The target was a bacterial cupin, with this sequence: MKIKNFWFQEDMVPVQLDPMMSRKVLAHSEHMMSVELTMKKGGVAKLHQHVHEQMTYIVEGVFEFEVNGIKKVVKAGDALYMEPNVIHGMRCIESGKLVDIFTPRRDDLL

The starting binder was a nanobody, numbered sequentially along its chain: DVQLVESGGGLVQAGGSLGLSCAASGTIDSKYNMGWYRQAPGKQREMVATSLVGGYAAYADSAKGRFTISRDNAKNTVYLQMNSLKPEDTAVYYCNYGPPDPYAPGDDYWGQGTQVTVSS

This is the structural model for those sequences.
């Protein structure tokens, strides 16, 4: 099977999760995945947990993340790390975008 | 499809206790989170407590130390024990049943609500 190095946005398919939030799987291998989340002001990703390690990079906008009970406001250029099974969530203060990176790959999103 | 029925609401004096329950029926997924939200007149609905998959509980600051959430998976029922009640706890309390992960497809379900009134 051929390794895919180049992933172009015209080939990516956005999924509307609710009226305020959509996601788009970006690139992945069998071991890791990147996902773009687009949110409108007032959107909420409720508290949850998963086995996947997660790094998040804020592309634009302002968000309040809660990680392990601690709330912090983050903006463009900020990053987050969520260890396996940590309880986390966030709300969108100013409309924007972020990129989540997961390992292992989020097969449930494919 | 999931149906949620809350019970246990009522009128109680400040300092008292009240227990809420919410039974879920229909197509039940034990991986879903169950929790309690409340809405006072003129205010937005707010999270009170959530029972997460894996046995963890999350609480609003206003509820910590006074409220305890518990879940009986065999009965598909979530409970909220409310102690040391204050007049500001007066609200309609709603049961919520929702996906464990916001990135996966799935619907949130809400109960009809049960009124809790705390008199001074």
């Amino acid at each position: 099977m051929k390794i895919k190095n180049f992933w172009f946005q015209e080939d990516m398919v956005p999924v509307q999760l609710d009226p305020m939030m959509s996601r788009k799987v970006l690139a992945h291998s069998e071991h890791m995945m990147s996902v773009e989340l687009t949110m409108k002001k007032g959107g909420v990703a409720k508290l949850h947990q998963h086995v996947h390690e997660q790094m998040t990079y804020i592309v634009e906008g302002v968000f309040e993340f809660e990680v392990n009970g601690i709330k912090k406001v983050v903006k463009a250029g900020d990053a987050l790390y969520m260890e396996p099974n940590v309880i986390h969530g966030m709300r969108c203060i100013e409309s924007g975008k972020l990129v989540d990176i997961f390992t292992p790959r989020r097969d449930d999103l494919l | 499809d999931v149906q949620l029925v809350e019970s246990g609401g009522g009128l109680v004096q400040a300092g008292g206790s009240l227990g809420l329950s919410c039974a879920a029926s229909g197509t039940i997924d034990s991986k879903y989170n169950m929790g309690w939200y409340r809405q006072a007149p003129g205010k937005q609905r707010e999270m009170v407590a959530t029972s997460l998959v894996g046995g963890y509980a999350a609480y609003a600051d206003s509820a910590k130390g006074r409220f305890t959430i518990s879940r009986d998976n065999a009965k598909n029922t979530v409970y909220l024990q409310m102690n040391s009640l204050k007049p500001e706890d007066t609200a309609v309390y709603y049961c919520n049943y929702g996906p464990p992960d916001p990135y996966a497809p799935g619907d949130d379900y809400w109960g009809q609500g049960t009124q809790v009134t705390v008199s001074s």

All structures and binding outcomes described here came from computation, and none was measured.

## Design 1: D101H

The change D101H, in the binder's CDR3, reduced predicted binding relative to the starting nanobody, which remained the reference (the best design so far, on which each new one was built). Neither molecule could be placed reliably on the target, so the cost of replacing the carboxylate with an imidazole could not be traced to a contact.

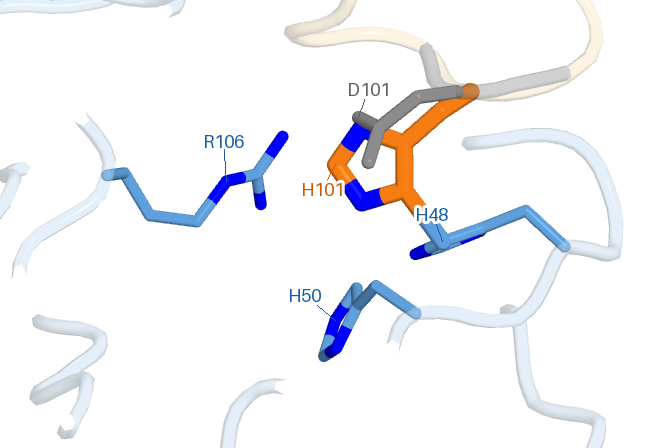
The D101H change near target H48, H50 and R106, with the old side chain in gray, the new one in orange and target residues in blue. Only one of the repeated predictions is pictured each time, with dashes for its possible hydrogen bonds; a bond that most other predictions lack is treated as absent in the text.

## Design 2: D108Y

With D108Y, further along CDR3, the nanobody underperformed the reference in silico. An acidic side chain gave way to a large, neutral ring, but the binding mode remained uncertain and offered no structural explanation. The change was dropped.

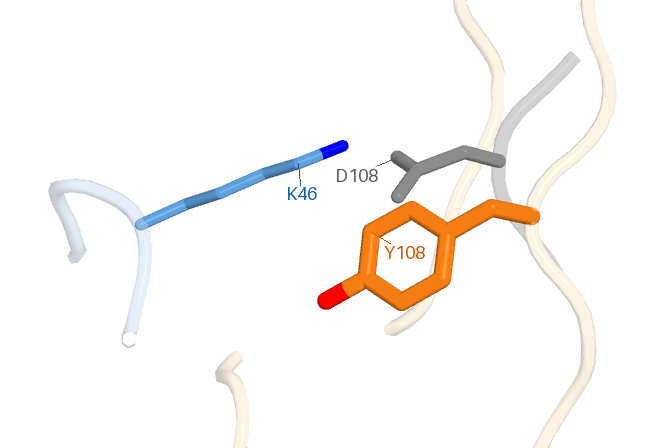
The binder's D108Y change, shown with target K46.

## Design 3: N96S and D101Y

Combining N96S and D101Y in CDR3 brought a predicted loss, and neither was kept. The nanobody again lacked a dependable position on the target, and the effect of shortening one side chain could not be separated from that of making the other aromatic.

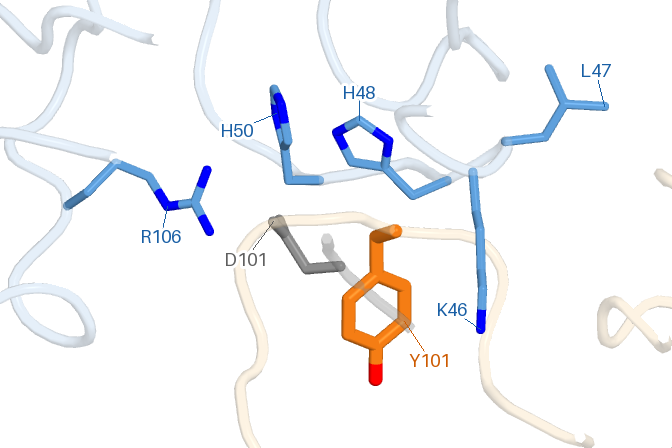
The D101Y change, with target K46, L47, H48, H50 and R106.

## Design 4: N33I and P102M

When N33I in CDR1 was paired with P102M in CDR3, predicted binding was reduced. There was no trustworthy interface to inspect, and either change could have been responsible. The starting sequence stayed as the reference.

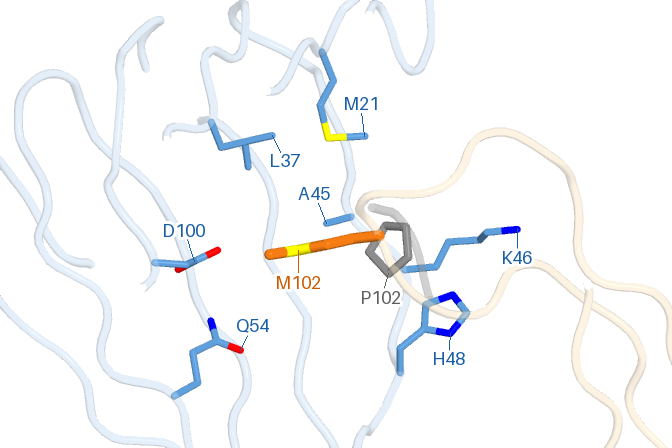
The P102M change among target residues including M21, L37, A45 and H48.

## Design 5: Y56S

The CDR2 change Y56S produced a large predicted gain and became the new reference. For the first time, the nanobody took up a well-defined position on the target. Its S56 hydrogen-bonded to target Q49 through both backbone and side chain, and rested against target I87.

A small hydroxyl-bearing residue plausibly let CDR2 approach a surface where the tyrosine ring fitted poorly. This remained an inference, since the earlier placement of the tyrosine was uncertain.

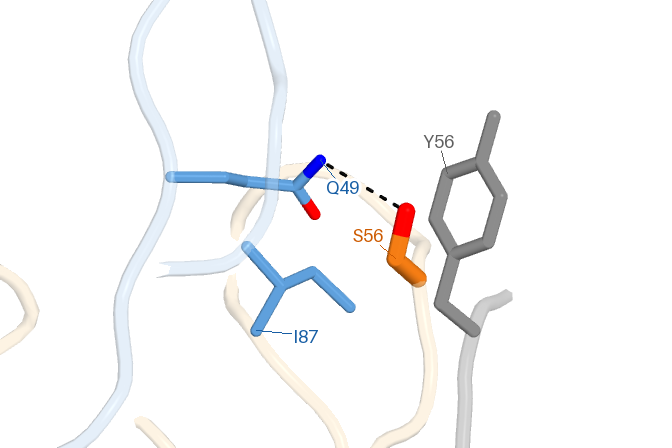
The Y56S change beside target Q49 and I87.

## Design 6: A104L

Predicted binding improved with A104L in CDR3, and the change was carried forward. The alanine had only grazed target L17, whereas the leucine packed against target D108. The longer aliphatic side chain probably reached surface that a methyl group could not cover. That benefit apparently outweighed a cost next door, where binder Y103 stopped packing against target R23.

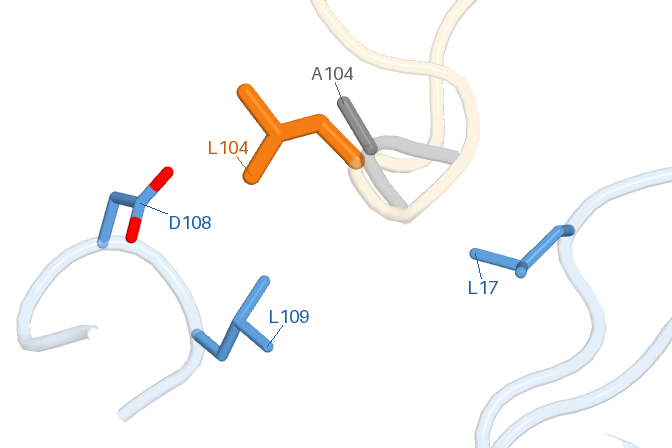
The A104L change, with target L17, D108 and L109.

## Design 7: S56F

The design carrying S56F underperformed in silico, so serine was retained. Phenylalanine lay against target Q49 and I87, but its side chain could not reproduce the serine's hydrogen bond to Q49. That missing bond may have contributed, although tyrosine had fared poorly here despite having a hydroxyl. Taken together, the results suggested that a rigid aromatic ring was itself ill suited to this position.

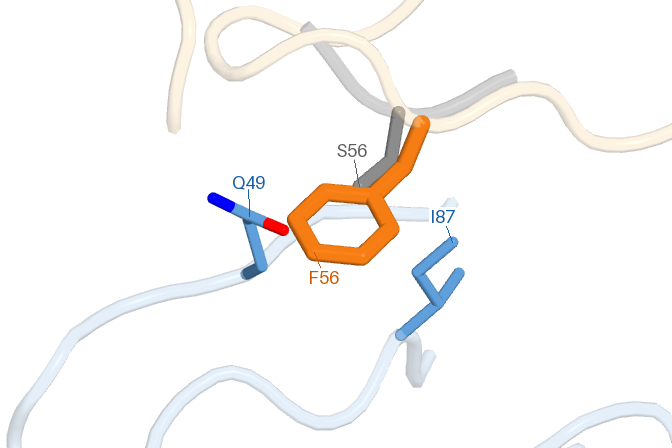
The S56F change beside target Q49 and I87.

## Design 8: D101E

After D101E, predicted binding was essentially unchanged, and the reference kept its aspartate. Both acids formed a salt bridge with target R106. The longer glutamate also brought its negative charge close to target D108, while binder L104 gained packing against target L109. Repulsion and extra packing may have offset each other, or both may have mattered little as long as the salt bridge survived.

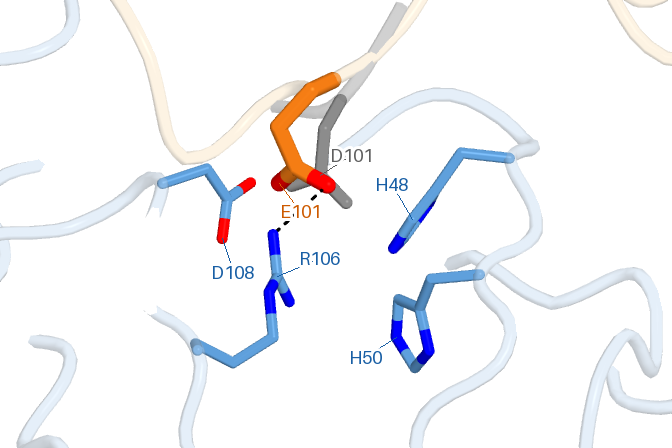
The D101E change, with target H48, H50, R106 and D108.

## Design 9: L104Y

Introducing L104Y led to a predicted loss, and leucine stayed. Where leucine had leaned on target D108, tyrosine found no lasting partner. Neighboring binder Y103 also lost its backbone hydrogen bond to target R23.

New packing appeared elsewhere, between binder A58 and target L47, binder P102 and target M21, and binder Y103 and target R23, but it did not compensate. With alanine and tyrosine both behind leucine, position 104 seemed to suit an aliphatic side chain of intermediate size.

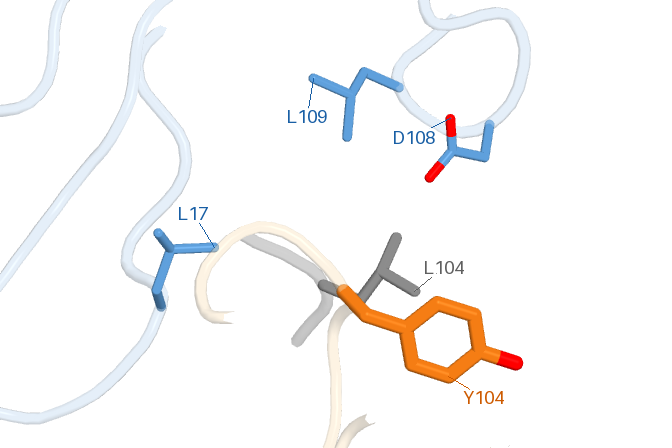
The L104Y change, with target L17, D108 and L109.

## Design 10: S56R

The change S56R left predicted binding about the same and was not adopted. Like serine, arginine hydrogen-bonded to target Q49 and packed against target I87. It also lay along Q49 and formed a hydrogen bond to the backbone of target N85, without net benefit.

Size alone therefore could not explain the poor showing of the aromatic residues. A long, flexible, polar side chain was tolerated, although the cost of ordering it may have cancelled the value of its added contacts.

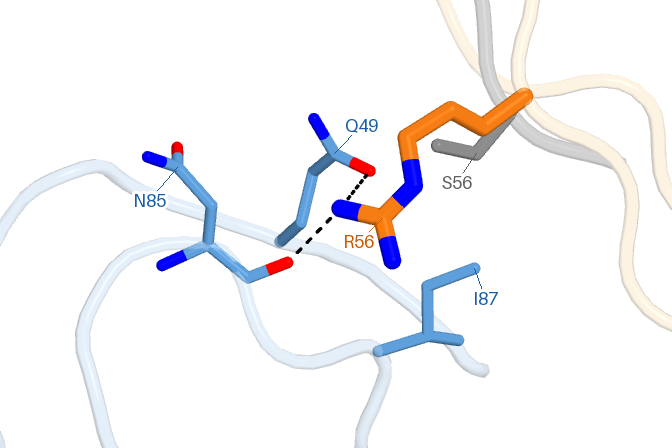
The S56R change, with target Q49, N85 and I87.

## Design 11: N96E and Y103L

Together, the CDR3 changes N96E and Y103L outperformed the reference in silico, and both were carried forward. At binder position 96, a hydrogen bond to target K46 became a salt bridge, giving the lysine a partner of opposite charge.

Binder Y103 had packed against target V35, L37, D100, F102 and L109, and had hydrogen-bonded to D100. Leucine gave up the V35 and D100 contacts, kept the others along with the backbone hydrogen bond to target R23, and added packing against R23. Binder P105 also settled against target L17. The new charge pair, a better fit of leucine in a largely hydrophobic site, or both could have explained the gain, because neither change was tested alone.

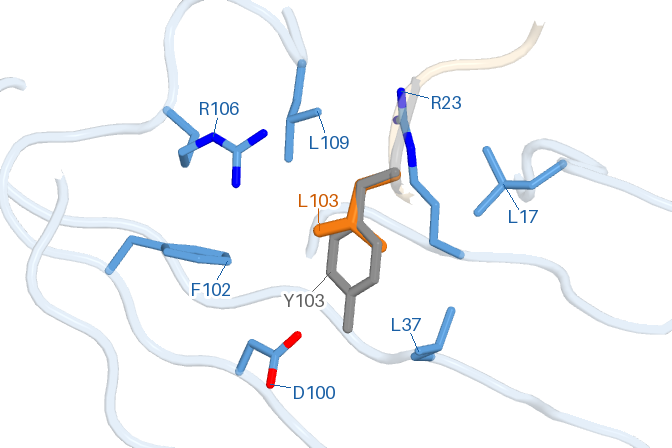
The Y103L change among target residues including R23, L37, D100, F102 and L109.

## Design 12: D101N

With D101N, predicted binding was reduced, and the change was discarded. Asparagine, similar to aspartate in shape but neutral, replaced the salt bridge to target R106 with hydrogen bonds to target R106 and D108. Binder P105 gained contact with target V15, but binder L103 and L104 lost their packing against target R23 and D108, respectively, and the backbone of binder S56 no longer bonded to target Q49. Since glutamate had been tolerated, the negative charge appeared to matter more than the exact shape.

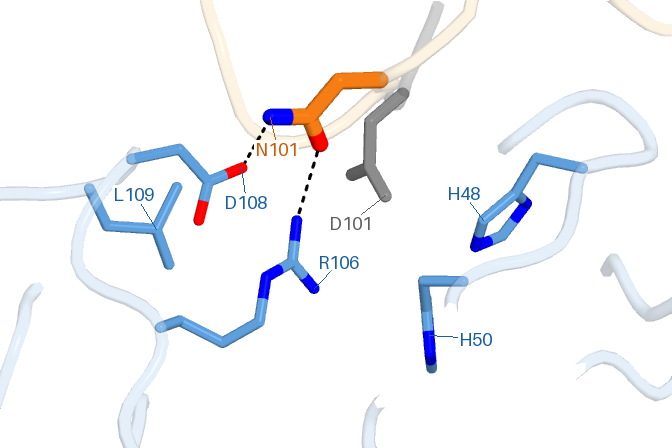
The D101N change, with target H48, H50, R106, D108 and L109.

## Design 13: L52N

In CDR2, L52N caused a large predicted loss and was not kept. Leucine had nestled against target H48, Q49 and I87, whereas asparagine made no persistent contact. Binder S56 also lost its hydrogen bonds to Q49 and its packing against I87, and a new contact between binder M47 and target L47 did not make up the difference. The nonpolar bulk of L52 probably anchored this part of the loop, holding its polar neighbor within reach of the target.

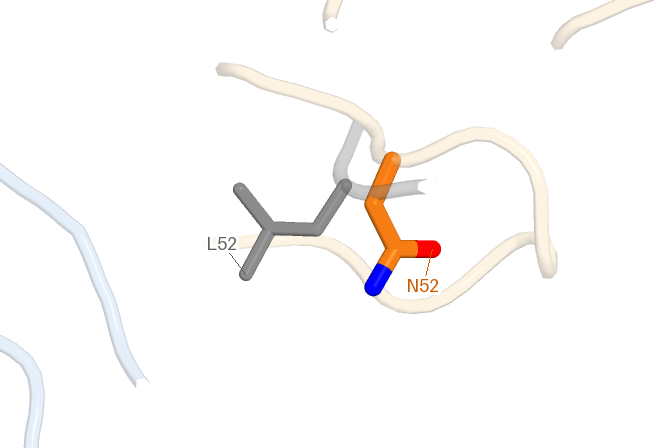
The L52N change, with the previous binder superimposed on the new pose.

## Design 14: G54Q

The nanobody with G54Q in CDR2 outperformed the reference in silico and replaced it. Glycine had made only glancing contact with target Q49. Glutamine packed against that residue and hydrogen-bonded to its backbone, although the bond from the backbone of binder S56 to Q49 was lost. The trade was presumably favorable because glutamine supplied both contact surface and a polar amide where there had been no side chain.

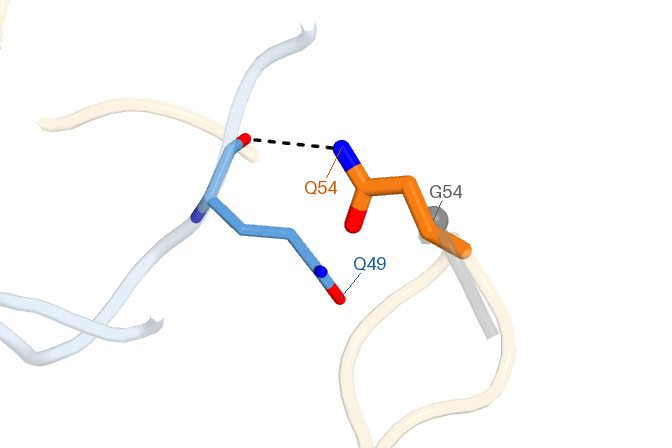
The binder's G54Q change beside target Q49.

## Design 15: D101R

Reversing a charge with D101R sharply reduced predicted binding, and the reference stood. The salt bridge to target R106 disappeared, and the new arginine merely brushed target L17. Binder L104 gained packing against target L109, but in CDR2, Q54 lost its hydrogen bond to the backbone of target Q49 and A58 lost contact with target I87.

The series at position 101 was consistent with electrostatic recognition of R106: another acid was tolerated, a neutral amide was unfavorable, and a bulky positive side chain was much more so.

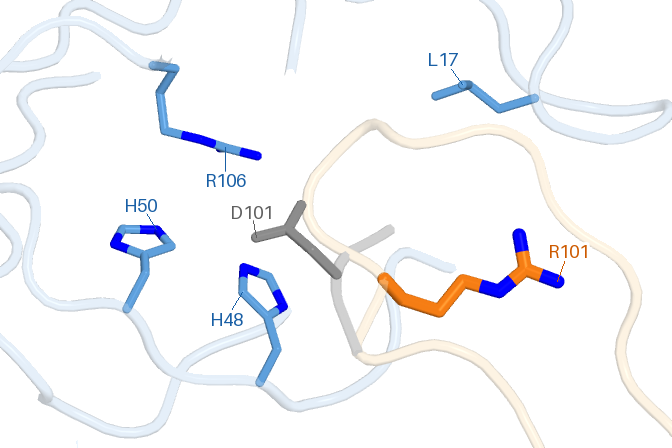
The D101R change, with target L17, H48, H50 and R106.

## Design 16: L52I

The change L52I resulted in a predicted loss, so leucine was retained. Isoleucine touched the same target residues, H48, Q49 and I87, and its own contacts therefore did not explain the result. Nearby, however, binder A58 no longer packed against I87. Branching closer to the backbone may have altered how CDR2 sat on the surface, suggesting that shape mattered at position 52 as well as hydrophobicity.

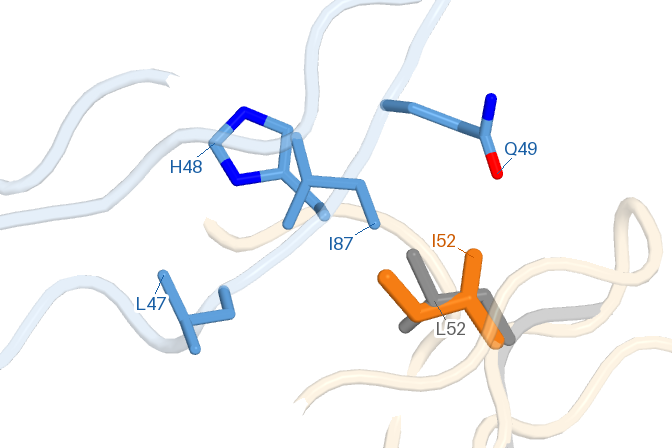
The L52I change, with target L47, H48, Q49 and I87.

## Design 17: P102R

With P102R in CDR3, the design underperformed by a wide margin in silico and was set aside. Arginine preserved the proline's packing against target A45 and H48 and added a salt bridge to target D100, while binder L103 lost contact with target L37.

These contacts did not readily account for so large a loss. Proline may have held the loop in a suitable conformation, or stripping water from a large charged group may have cost more than the salt bridge returned.

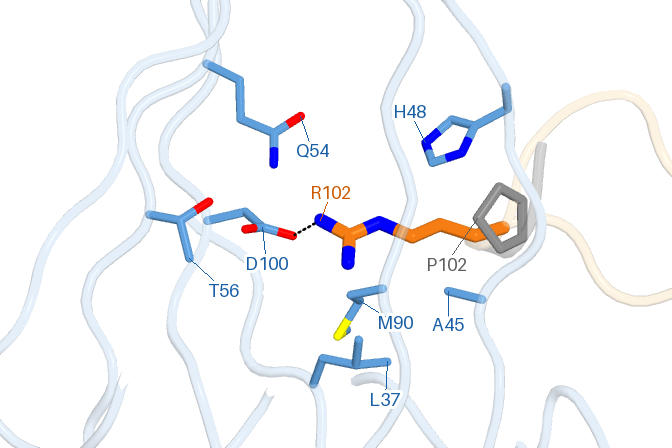
The P102R change among target residues including L37, A45, H48 and D100.

## Design 18: A58W and P102M

Pairing A58W in CDR2 with P102M in CDR3 gave a large predicted loss, and neither change was adopted. In the reference, binder A58 had rested on target I87, and binder P102 on target A45 and H48. With both replaced, the nanobody could no longer be positioned with confidence. Crowding by tryptophan and loosening of CDR3 were both plausible, but neither change was ever examined alone.

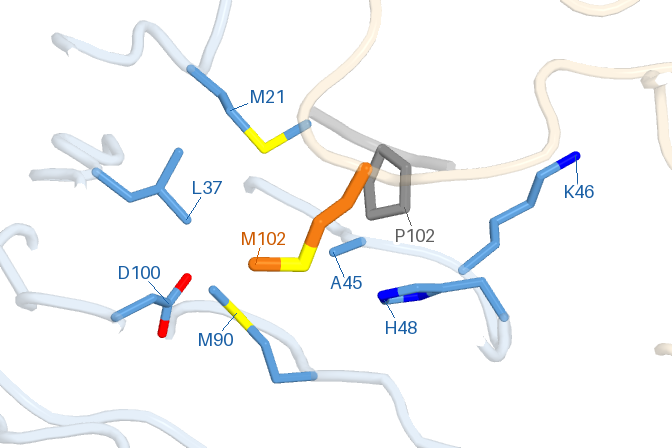
The P102M change, with target residues including M21, A45, H48 and M90.

## The final design and the target's preferences

Design 14 was the best overall. It carried G54Q, Y56S, N96E, Y103L and A104L, had a confidently modelled interface, and showed a large predicted gain over the start.

Its sequence was: DVQLVESGGGLVQAGGSLGLSCAASGTIDSKYNMGWYRQAPGKQREMVATSLVQGSAAYADSAKGRFTISRDNAKNTVYLQMNSLKPEDTAVYYCEYGPPDPLLPGDDYWGQGTQVTVSS

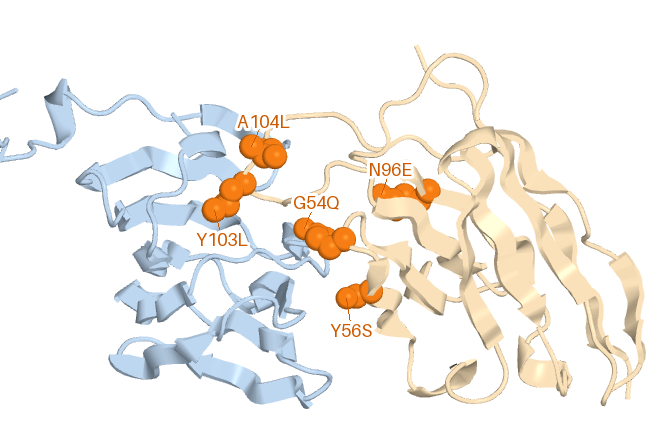
The whole final complex, with the target in pale blue, the binder in pale orange and the side chains that differ from the start as orange spheres.

In CDR2, the predictions favored a close fit around target H48, Q49 and I87. Leucine at binder position 52 supplied the hydrophobic contact, supported by A58. Glutamine at 54 and a polar, nonaromatic residue at 56, serine or arginine, provided hydrogen bonds to Q49.

In CDR3, they favored acids facing the target's basic residues: aspartate or glutamate at binder position 101 for target R106, and binder E96 and D108 for target K46. Between these acids ran a nonpolar stretch of the binder. P102 met target A45 and H48, L103 lay among target R23, L37, F102 and L109, L104 rested on target D108, and P105 touched target L17. The evidence for preferring E96 and L103 applied only to the pair.

The predictions argued against aromatic rings at binder positions 56 and 104, a polar or beta-branched replacement for L52, removal or reversal of the charge at 101, and arginine in place of P102. Added contacts were not enough on their own, and the favored designs kept the CDR2 packing and the CDR3 charge pairs in place together.